# Fitting an antibody to the molybdopterin synthase sulfur carrier subunit

How do you grip a surface where greasy side chains sit among charged ones, beside a glycine-tipped tail that offers little but backbone? That is the problem posed by our target, the molybdopterin synthase sulfur carrier subunit. Covering its hydrophobic groups also risks taking water away from their polar neighbours.

Here is the target: MKTVTIRYFASIREALGTGSESLQTPAATVGALREQLMSRSDAAAQVLAASKAVRMALNQDICDADAVLSNGDEVAFFPPVTGG

Our starting binder is an antibody Fv: VH: EVQLVQSGAEVKKPGESLKISCKGSGYTNAIIEDGWVRQMPGKGLEWMGIIYLNSSETRYSPSFQGQVTISADKSISTAYLQWSSLKASDTAMYYCARHVLDFDDDEEKFYWGQGTLVTVSS VL: QSVLTQPPSVSGAPGQRVTISCTGSSSNIGAYNDVHWYQQLPGTAPKLLIYGNNKRPSGVPDRFSGSKSGTSASLAITGLQSEDEADYYCQSYDDIGDAAVFGGGTKLTVL

Backbone model:
């Protein structure tokens, strides 16, 4: 089990009703964490769905689903937003 | 408030190289997405691509992939748009725009630069 | 043709209401991707008018509003004023192109 901080922005933040949470998780990767979050509610399943173009960052660096989680990591989920 | 400052207007000949810049205020706790937008004379806005200043990860519009290079220097909060060989059809206004995901207040922030006019003529 | 379709022009008299449409598809607006709106006054850089479909940033009057339904979005301007004469652009993300896209732009004329 590891403790991570999760940040949510834009429409993801709105759907989940919070911009941040701390979570103890067995998830080994950012993708596994995303799937765990999707299982918690219908809102999370919808906005974090694998078919959505959701951007992920690990410790403020853009990453993919295979990025490995360590204790104390900070993960962000946000929709693709560009150009201003 | 934070503003983006772009490098000055350029007058170039076809075949020359060019690198223009977009400088903003640094954020200590944010994800910063810097995008580039072309506006040809009398035309609309065209999204060219983005760079994440934190990681230098880039994404390009299919129309601009291989046509330009987007890069950044995170230490001075500056993004760049670069051509290796300019064409007359590159004559346009080029805007940078930033989307900042601010971890301190969990807010999104949006900024535009003033534009850089690039003129390419024989 | 632009991926997001806007009327090339709209017009209205002072005090009236106008709407500007932004028609997309199932790969962009219809994929639950947010729509942003930008105002570009003559000779100036664009500025954010509406983000996240319907949110107004600080300093934008409440007579500007946005909405989204299905594969389309709409910008509404009420109490039309001469200073609203500008070009207006919608923007969204297109999943197929894996890229942001702007609409073709709409010139608003205040008569």
């Amino acid at each position: 089990m590891k403790t991570v901080t999760i940040r949510y922005f834009a429409s993801i933040r709105e759907a989940l009703g919070t911009g941040s949470e701390s979570l103890q998780t067995p998830a080994a990767t950012v993708g596994a964490l995303r799937e765990q979050l999707m299982s918690r509610s219908d809102a999370a399943a919808q906005v974090l769905a694998a078919s959505k173009a959701v951007r992920m960052a690990l410790n403020q660096d853009i990453c993919d689903a295979d990025a490995v989680l360590s204790n104390g990591d900070e993960v962000a989920f946000f929709p693709p937003v560009t150009g201003g | 408030e934070v503003q983006l400052v772009q490098s000055g207007a350029e007058v170039k000949k076809p075949g020359e190289s060019l690198k223009i810049s977009c400088k903003g205020s640094g954020y200590t706790n944010a994800i910063i997405e810097d995008g580039w937008v072309r506006q040809m004379p009398g035309k609309g806005l065209e999204w060219m691509g983005i760079i994440y200043l934190n990681s230098s990860e880039t994404r390009y519009s299919p129309s601009f992939q291989g046509q330009v290079t987007i890069s950044a220097d995170k230490s001075i909060s500056t993004a760049y748009l670069q051509w290796s060989s300019l064409k007359a059809s590159d004559t346009a206004m080029y805007y940078c725009a930033r989307h900042v995901l601010d971890f301190d207040d969990d807010e999104e922030k949006f900024y535009w630069g003033q534009g850089t006019l690039v003129t390419v003529s024989s | 043709q632009s991926v997001l379709t806007q009327p090339p022009s709209v017009s209205g008299a002072p005090g009236q209401r106008v709407t500007i449409s932004c028609t997309g598809s199932s790969s962009n607006i219809g994929a639950y991707n947010d729509v942003h709106w930008y105002q570009q006054l003559p000779g100036t850089a664009p500025k954010l008018l509406i983000y996240g479909n319907n949110k107004r940033p600080s300093g934008v009057p409440d007579r500007f509003s946005g909405s989204k339904s299905g594969t389309s979005a709409s910008l509404a301007i009420t109490g039309l004023q001469s200073e609203d004469e500008a070009d207006y652009y919608c923007q969204s993300y297109d999943d197929i192109g894996d890229a942001a896209v702007f609409g073709g732009g709409t010139k608003l004329t205040v008569l």

Every structure here is computed, and every effect reflects a predicted interface score rather than a measurement. H: and L: mark the binder's heavy and light chains, and unprefixed residues belong to the target. Numbering is sequential along each chain. Each trial modifies the template, meaning the best design so far.

## Trial 1: H:Asn54 to Gln

We begin in CDR-H2, where H:Asn54 hydrogen-bonds to the backbone of Gln60, and lengthen it to glutamine. The substitution is predicted to be neutral, so the template stays. Glutamine finds no lasting partner, which suggests that this bond contributes little.

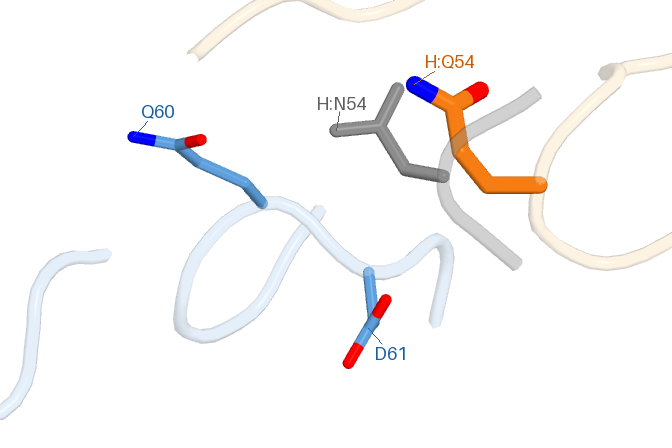
H:Asn54 to Gln near Gln60 and Asp61, with the old side chain gray, the new one orange and target residues blue. These views use one predicted model apiece and draw its polar contacts as dashes; the description keeps to bonds found in a majority of the models.

## Trial 2: L:Tyr93 to Trp and L:Asp95 to Ile

In CDR-L3, L:Tyr93 rests against Pro80 and hydrogen-bonds to Arg55, while L:Asp95 grazes Ala53. With tryptophan and isoleucine in their places, the design scores about level with the template, which we retain. Tryptophan contacts Ala53 and Pro80, isoleucine makes no steady contact, and hydrogen bonds to Arg55 and Lys52 disappear. Gains and losses may cancel.

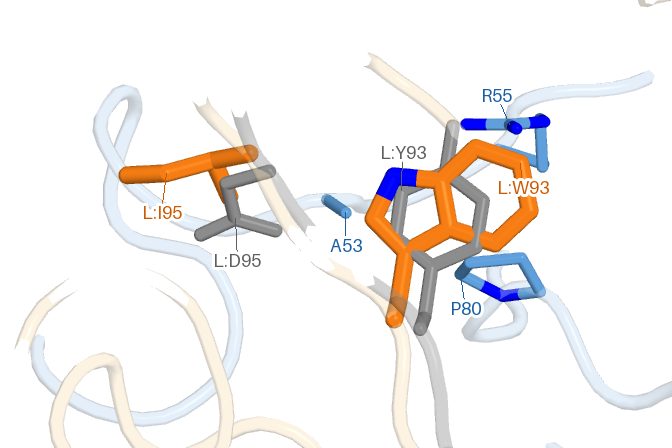
L:Tyr93 to Trp and L:Asp95 to Ile, with Ala53, Arg55 and Pro80.

## Trial 3: H:Ile31 to Tyr

H:Ile31, in CDR-H1, lies against Gln60 and Phe78. Tyrosine here leaves the modelled interaction essentially unchanged and is not kept. Its ring reaches Ala57, Ile62 and Phe78, but H:Tyr52 and H:Phe103 surrender some contacts, so packing seems merely redistributed.

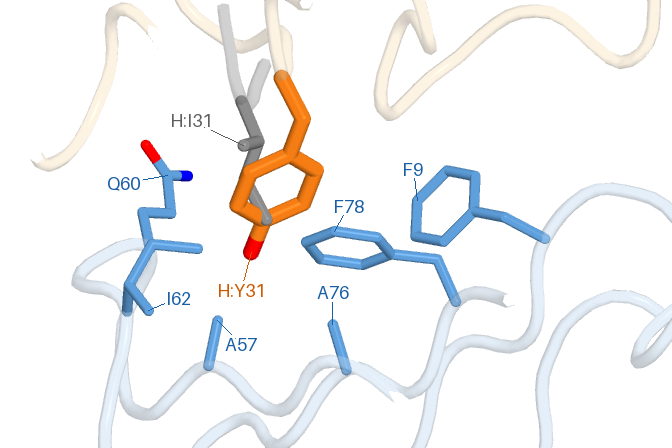
H:Ile31 to Tyr, with Ala57, Gln60, Ile62 and Phe78.

## Trial 4: L:Asp34 to His

Histidine replaces L:Asp34, a CDR-L1 residue touching Ser11. The score hardly moves, and the template stands. Histidine touches Ala10 and Ser11 and hydrogen-bonds to Glu14; the contacts do not explain why this brings no benefit.

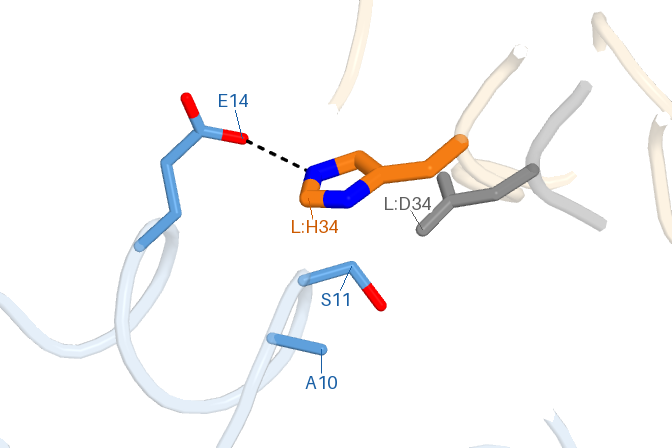
L:Asp34 to His, with Ala10, Ser11 and Glu14.

## Trial 5: H:Leu101 to Asp and H:Phe110 to Tyr

In CDR-H3, H:Leu101 covers Phe9 and Phe78, while H:Phe110 brushes Val81 and Gly84. With aspartate and tyrosine, the modelled interaction gets weaker, and we drop the pair. Aspartate loses Phe9, tyrosine remains peripheral, and CDR-H1 contacts with Gln60 vanish. Placing a charge against aromatic rings is probably costly, although neither substitution is tested alone.

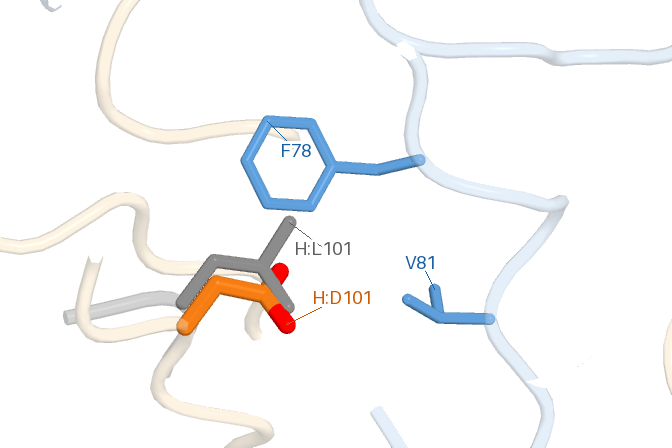
H:Leu101 to Asp near Phe78 and Val81, with the old binder laid onto the new pose.

## Trial 6: H:Asp106 to Tyr

Further along that loop, H:Asp106 forms a salt bridge with Arg7 and bonds to Arg13 through its own backbone. Tyrosine scores much the same and is set aside. It preserves the Arg13 bond, hydrogen-bonds to Arg7 and leans on Arg7 and Ser20, perhaps compensating for the lost charge pair.

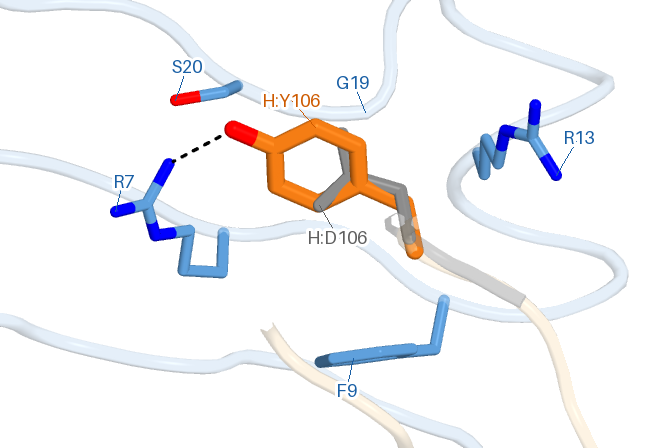
H:Asp106 to Tyr, with Arg7, Arg13 and Ser20.

## Trial 7: L:Tyr93 to Val

We return to L:Tyr93, partner of Arg55 and Pro80, and try valine. This design scores far above the template and replaces it. Valine keeps Pro80 and gives up Arg55. Meanwhile, H:Glu33 gains hydrogen bonds to Thr82 and the Val81 backbone, and H:Trp47 reaches Gly83. A bulky ring here, whether tyrosine or tryptophan, may keep the target's tail from settling between the chains.

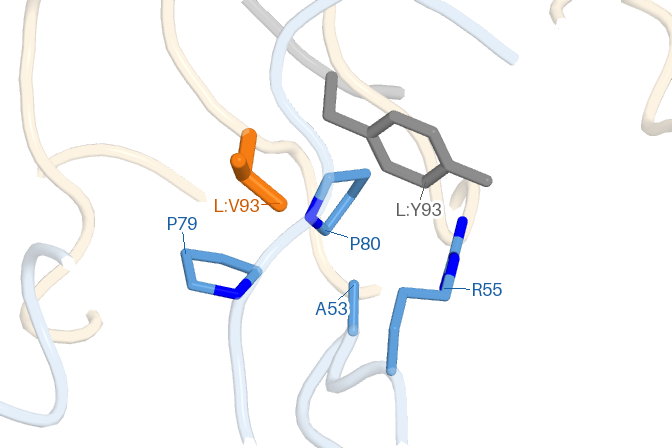
L:Tyr93 to Val, with Ala53, Arg55, Pro79 and Pro80.

## Trial 8: L:Asp34 to Leu

L:Asp34 now hydrogen-bonds to the Ser11 backbone, close to the like-charged Glu14. The leucine variant is expected to be a weaker binder, so aspartate stays. The pose shifts, leucine meets Pro79 and Pro80, and H:Glu33 loses its new bonds. Since histidine is tolerated on the earlier template, hydrogen bonding here probably matters more than removing the repulsion.

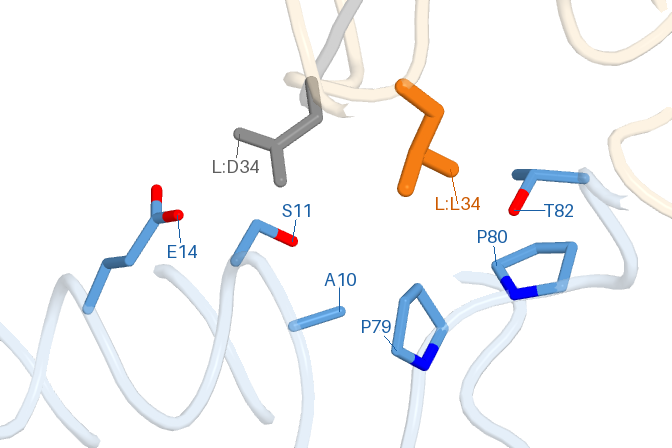
L:Asp34 to Leu, with Ser11, Glu14, Pro79 and Pro80.

## Trial 9: H:Ser55 to Asn

H:Ser55, in CDR-H2, only skims Asp61 and Ile62. Asparagine is predicted to be beneficial and joins the template. It lies against both residues and hydrogen-bonds to the Ile62 backbone. Its extra reach apparently outweighs losses elsewhere, including the salt bridge between H:Glu107 and Arg13.

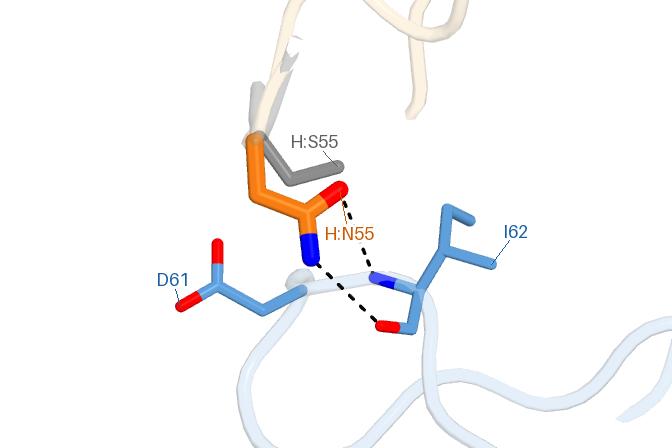
H:Ser55 to Asn, with Asp61 and Ile62.

## Trial 10: H:Asn55 to Lys and L:Ala100 to Tyr

Lysine replaces that asparagine beside Asp61 and Ile62, and tyrosine replaces L:Ala100, which touches Val81 from CDR-L3. The pair scores far below the template and is discarded. Lysine retains only Asp61, while tyrosine spreads from Pro80 to Gly83 and bonds to the tail's backbone. The lost Ile62 bond, crowding of the tail, or both could be responsible.

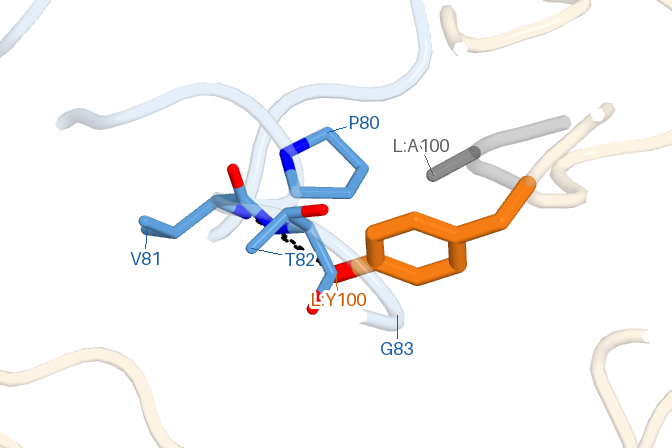
L:Ala100 to Tyr, with Pro80, Val81, Thr82 and Gly83.

## Trial 11: L:Tyr32 to Gly

L:Tyr32, in CDR-L1, contacts Val47 and hydrogen-bonds to Gln46. What happens when glycine removes the side chain? The predicted effect is neutral, and the template is unchanged. Glycine merely grazes Ser11, so the ring's contacts appear dispensable.

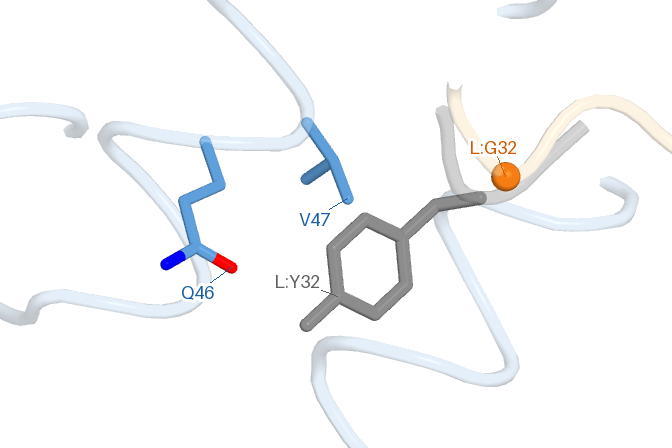
L:Tyr32 to Gly, with Gln46 and Val47.

## Trial 12: H:Tyr52 to Phe and H:Glu57 to Val

Both CDR-H2 residues touch Ile62, and H:Tyr52 also meets Phe78. With phenylalanine and valine, the modelled interaction gets stronger, and both are carried forward. Their partners stay the same, while H:Arg59 gains Gly84, H:Ile50 regains Thr82, and H:Glu33 loses its bonds to the tail's backbone. Shedding polar groups beside Ile62 plausibly makes burial cheaper, but we cannot divide the credit.

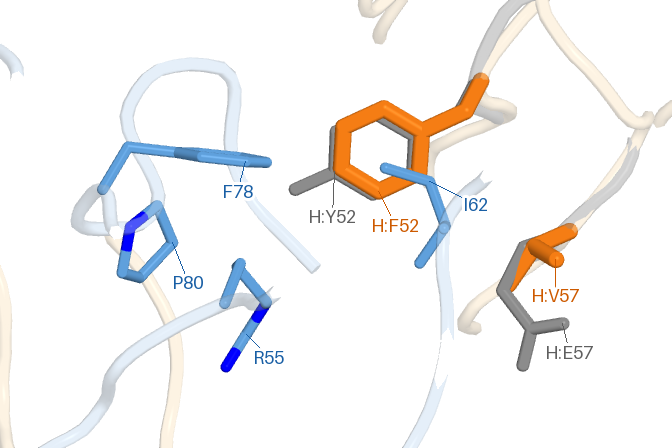
H:Tyr52 to Phe and H:Glu57 to Val, with Arg55, Ile62 and Phe78.

## Trial 13: H:Phe52 to Trp and L:Val93 to Tyr

H:Phe52 sits against Ile62 and Phe78, and L:Val93 against Pro80. The variant with tryptophan and tyrosine is inferior by the score, so neither is kept. Tryptophan trades Phe78 for Arg55, tyrosine recovers its Arg55 bond, and H:Arg59 loses its bond to Gly84. Trial 7 makes tyrosine a likely contributor; tryptophan's own effect remains unknown.

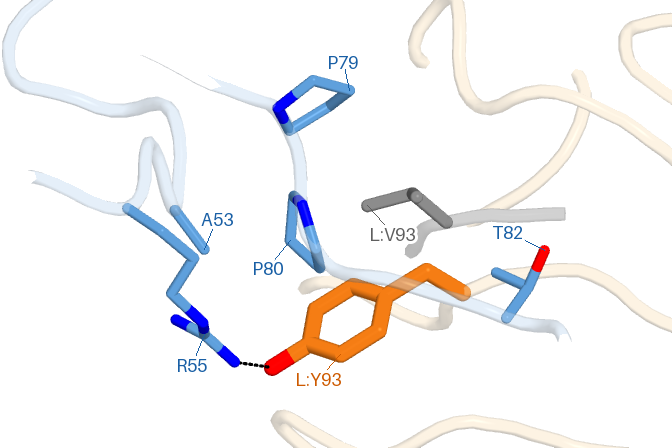
L:Val93 to Tyr, with Ala53, Arg55 and Pro80.

## Trial 14: H:Ile50 to His

H:Ile50, in CDR-H2, lines the tail along Thr82, Gly83 and Gly84. Histidine is predicted to be deleterious, and isoleucine stays. The new ring scarcely reaches Arg55 and Thr82, and H:Arg59 loses contacts with Arg55 and Gly84. A flat, polar ring probably supports the tail less well than a branched hydrocarbon.

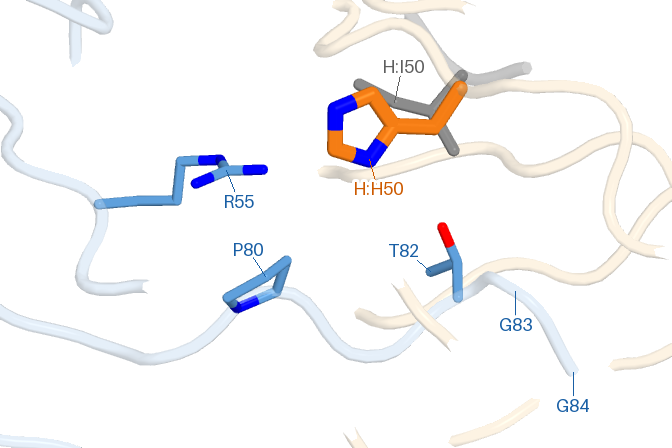
H:Ile50 to His, with Arg55, Thr82, Gly83 and Gly84.

## Trial 15: H:Glu33 to Met and H:Val57 to Pro

H:Glu33 hydrogen-bonds to Thr82 from CDR-H1, and H:Val57 touches Ile62. Methionine and proline together score below the template and are dropped. Methionine contacts Val81 but offers no bond to Thr82, while proline still meets Ile62. The cost may lie in the missing bond or in proline's constraint on the loop.

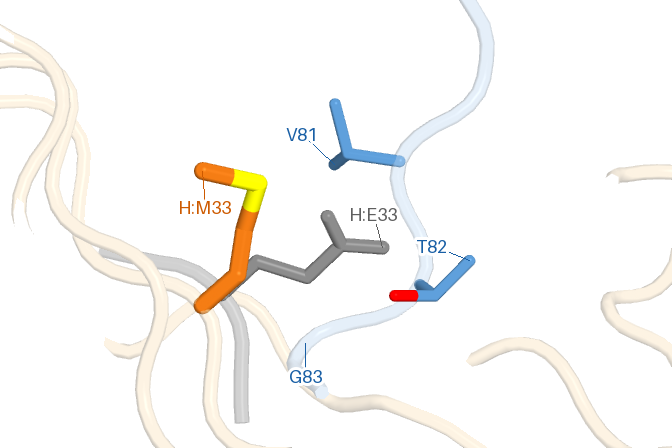
H:Glu33 to Met, with Val81, Thr82 and Gly83.

## The resulting design and what the target favors

The best design comes from trial 12 and scores far above the start. It carries L:Tyr93 to Val, H:Ser55 to Asn, H:Tyr52 to Phe and H:Glu57 to Val. Its interface is confidently predicted, though real binding remains unknown.

Here is its sequence: VH: EVQLVQSGAEVKKPGESLKISCKGSGYTNAIIEDGWVRQMPGKGLEWMGIIFLNNSVTRYSPSFQGQVTISADKSISTAYLQWSSLKASDTAMYYCARHVLDFDDDEEKFYWGQGTLVTVSS VL: QSVLTQPPSVSGAPGQRVTISCTGSSSNIGAYNDVHWYQQLPGTAPKLLIYGNNKRPSGVPDRFSGSKSGTSASLAITGLQSEDEADYYCQSVDDIGDAAVFGGGTKLTVL

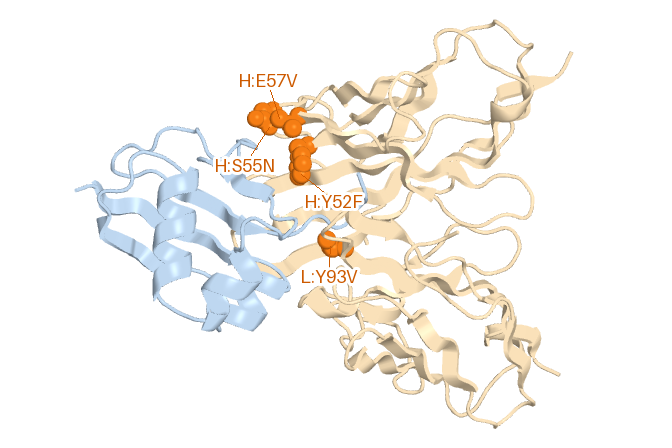
The final complex, with the target pale blue, the binder pale orange and side chains that differ from the start as orange spheres.

The predictions favor a fitted channel for the target's tail: a compact hydrophobic residue like L:Val93 beside Pro80, an aliphatic wall at H:Ile50, and probably a hydrogen-bond acceptor like H:Glu33 for Thr82. Over Phe9, Ile62 and Phe78, paired substitutions point to nonpolar cover from H:Leu101, H:Phe52 and H:Val57. Polar groups are favored where H:Asn55 meets the Ile62 backbone and L:Asp34 meets Ser11.

The same predictions argue against tyrosine in place of L:Val93, histidine in place of H:Ile50 and leucine in place of L:Asp34. Less certainly, they discourage charge at H:Leu101 or H:Asn55 and bulk at L:Ala100. Extra contacts alone are a poor guide here: the favored designs match each patch's polarity and appear to leave the tail room to settle.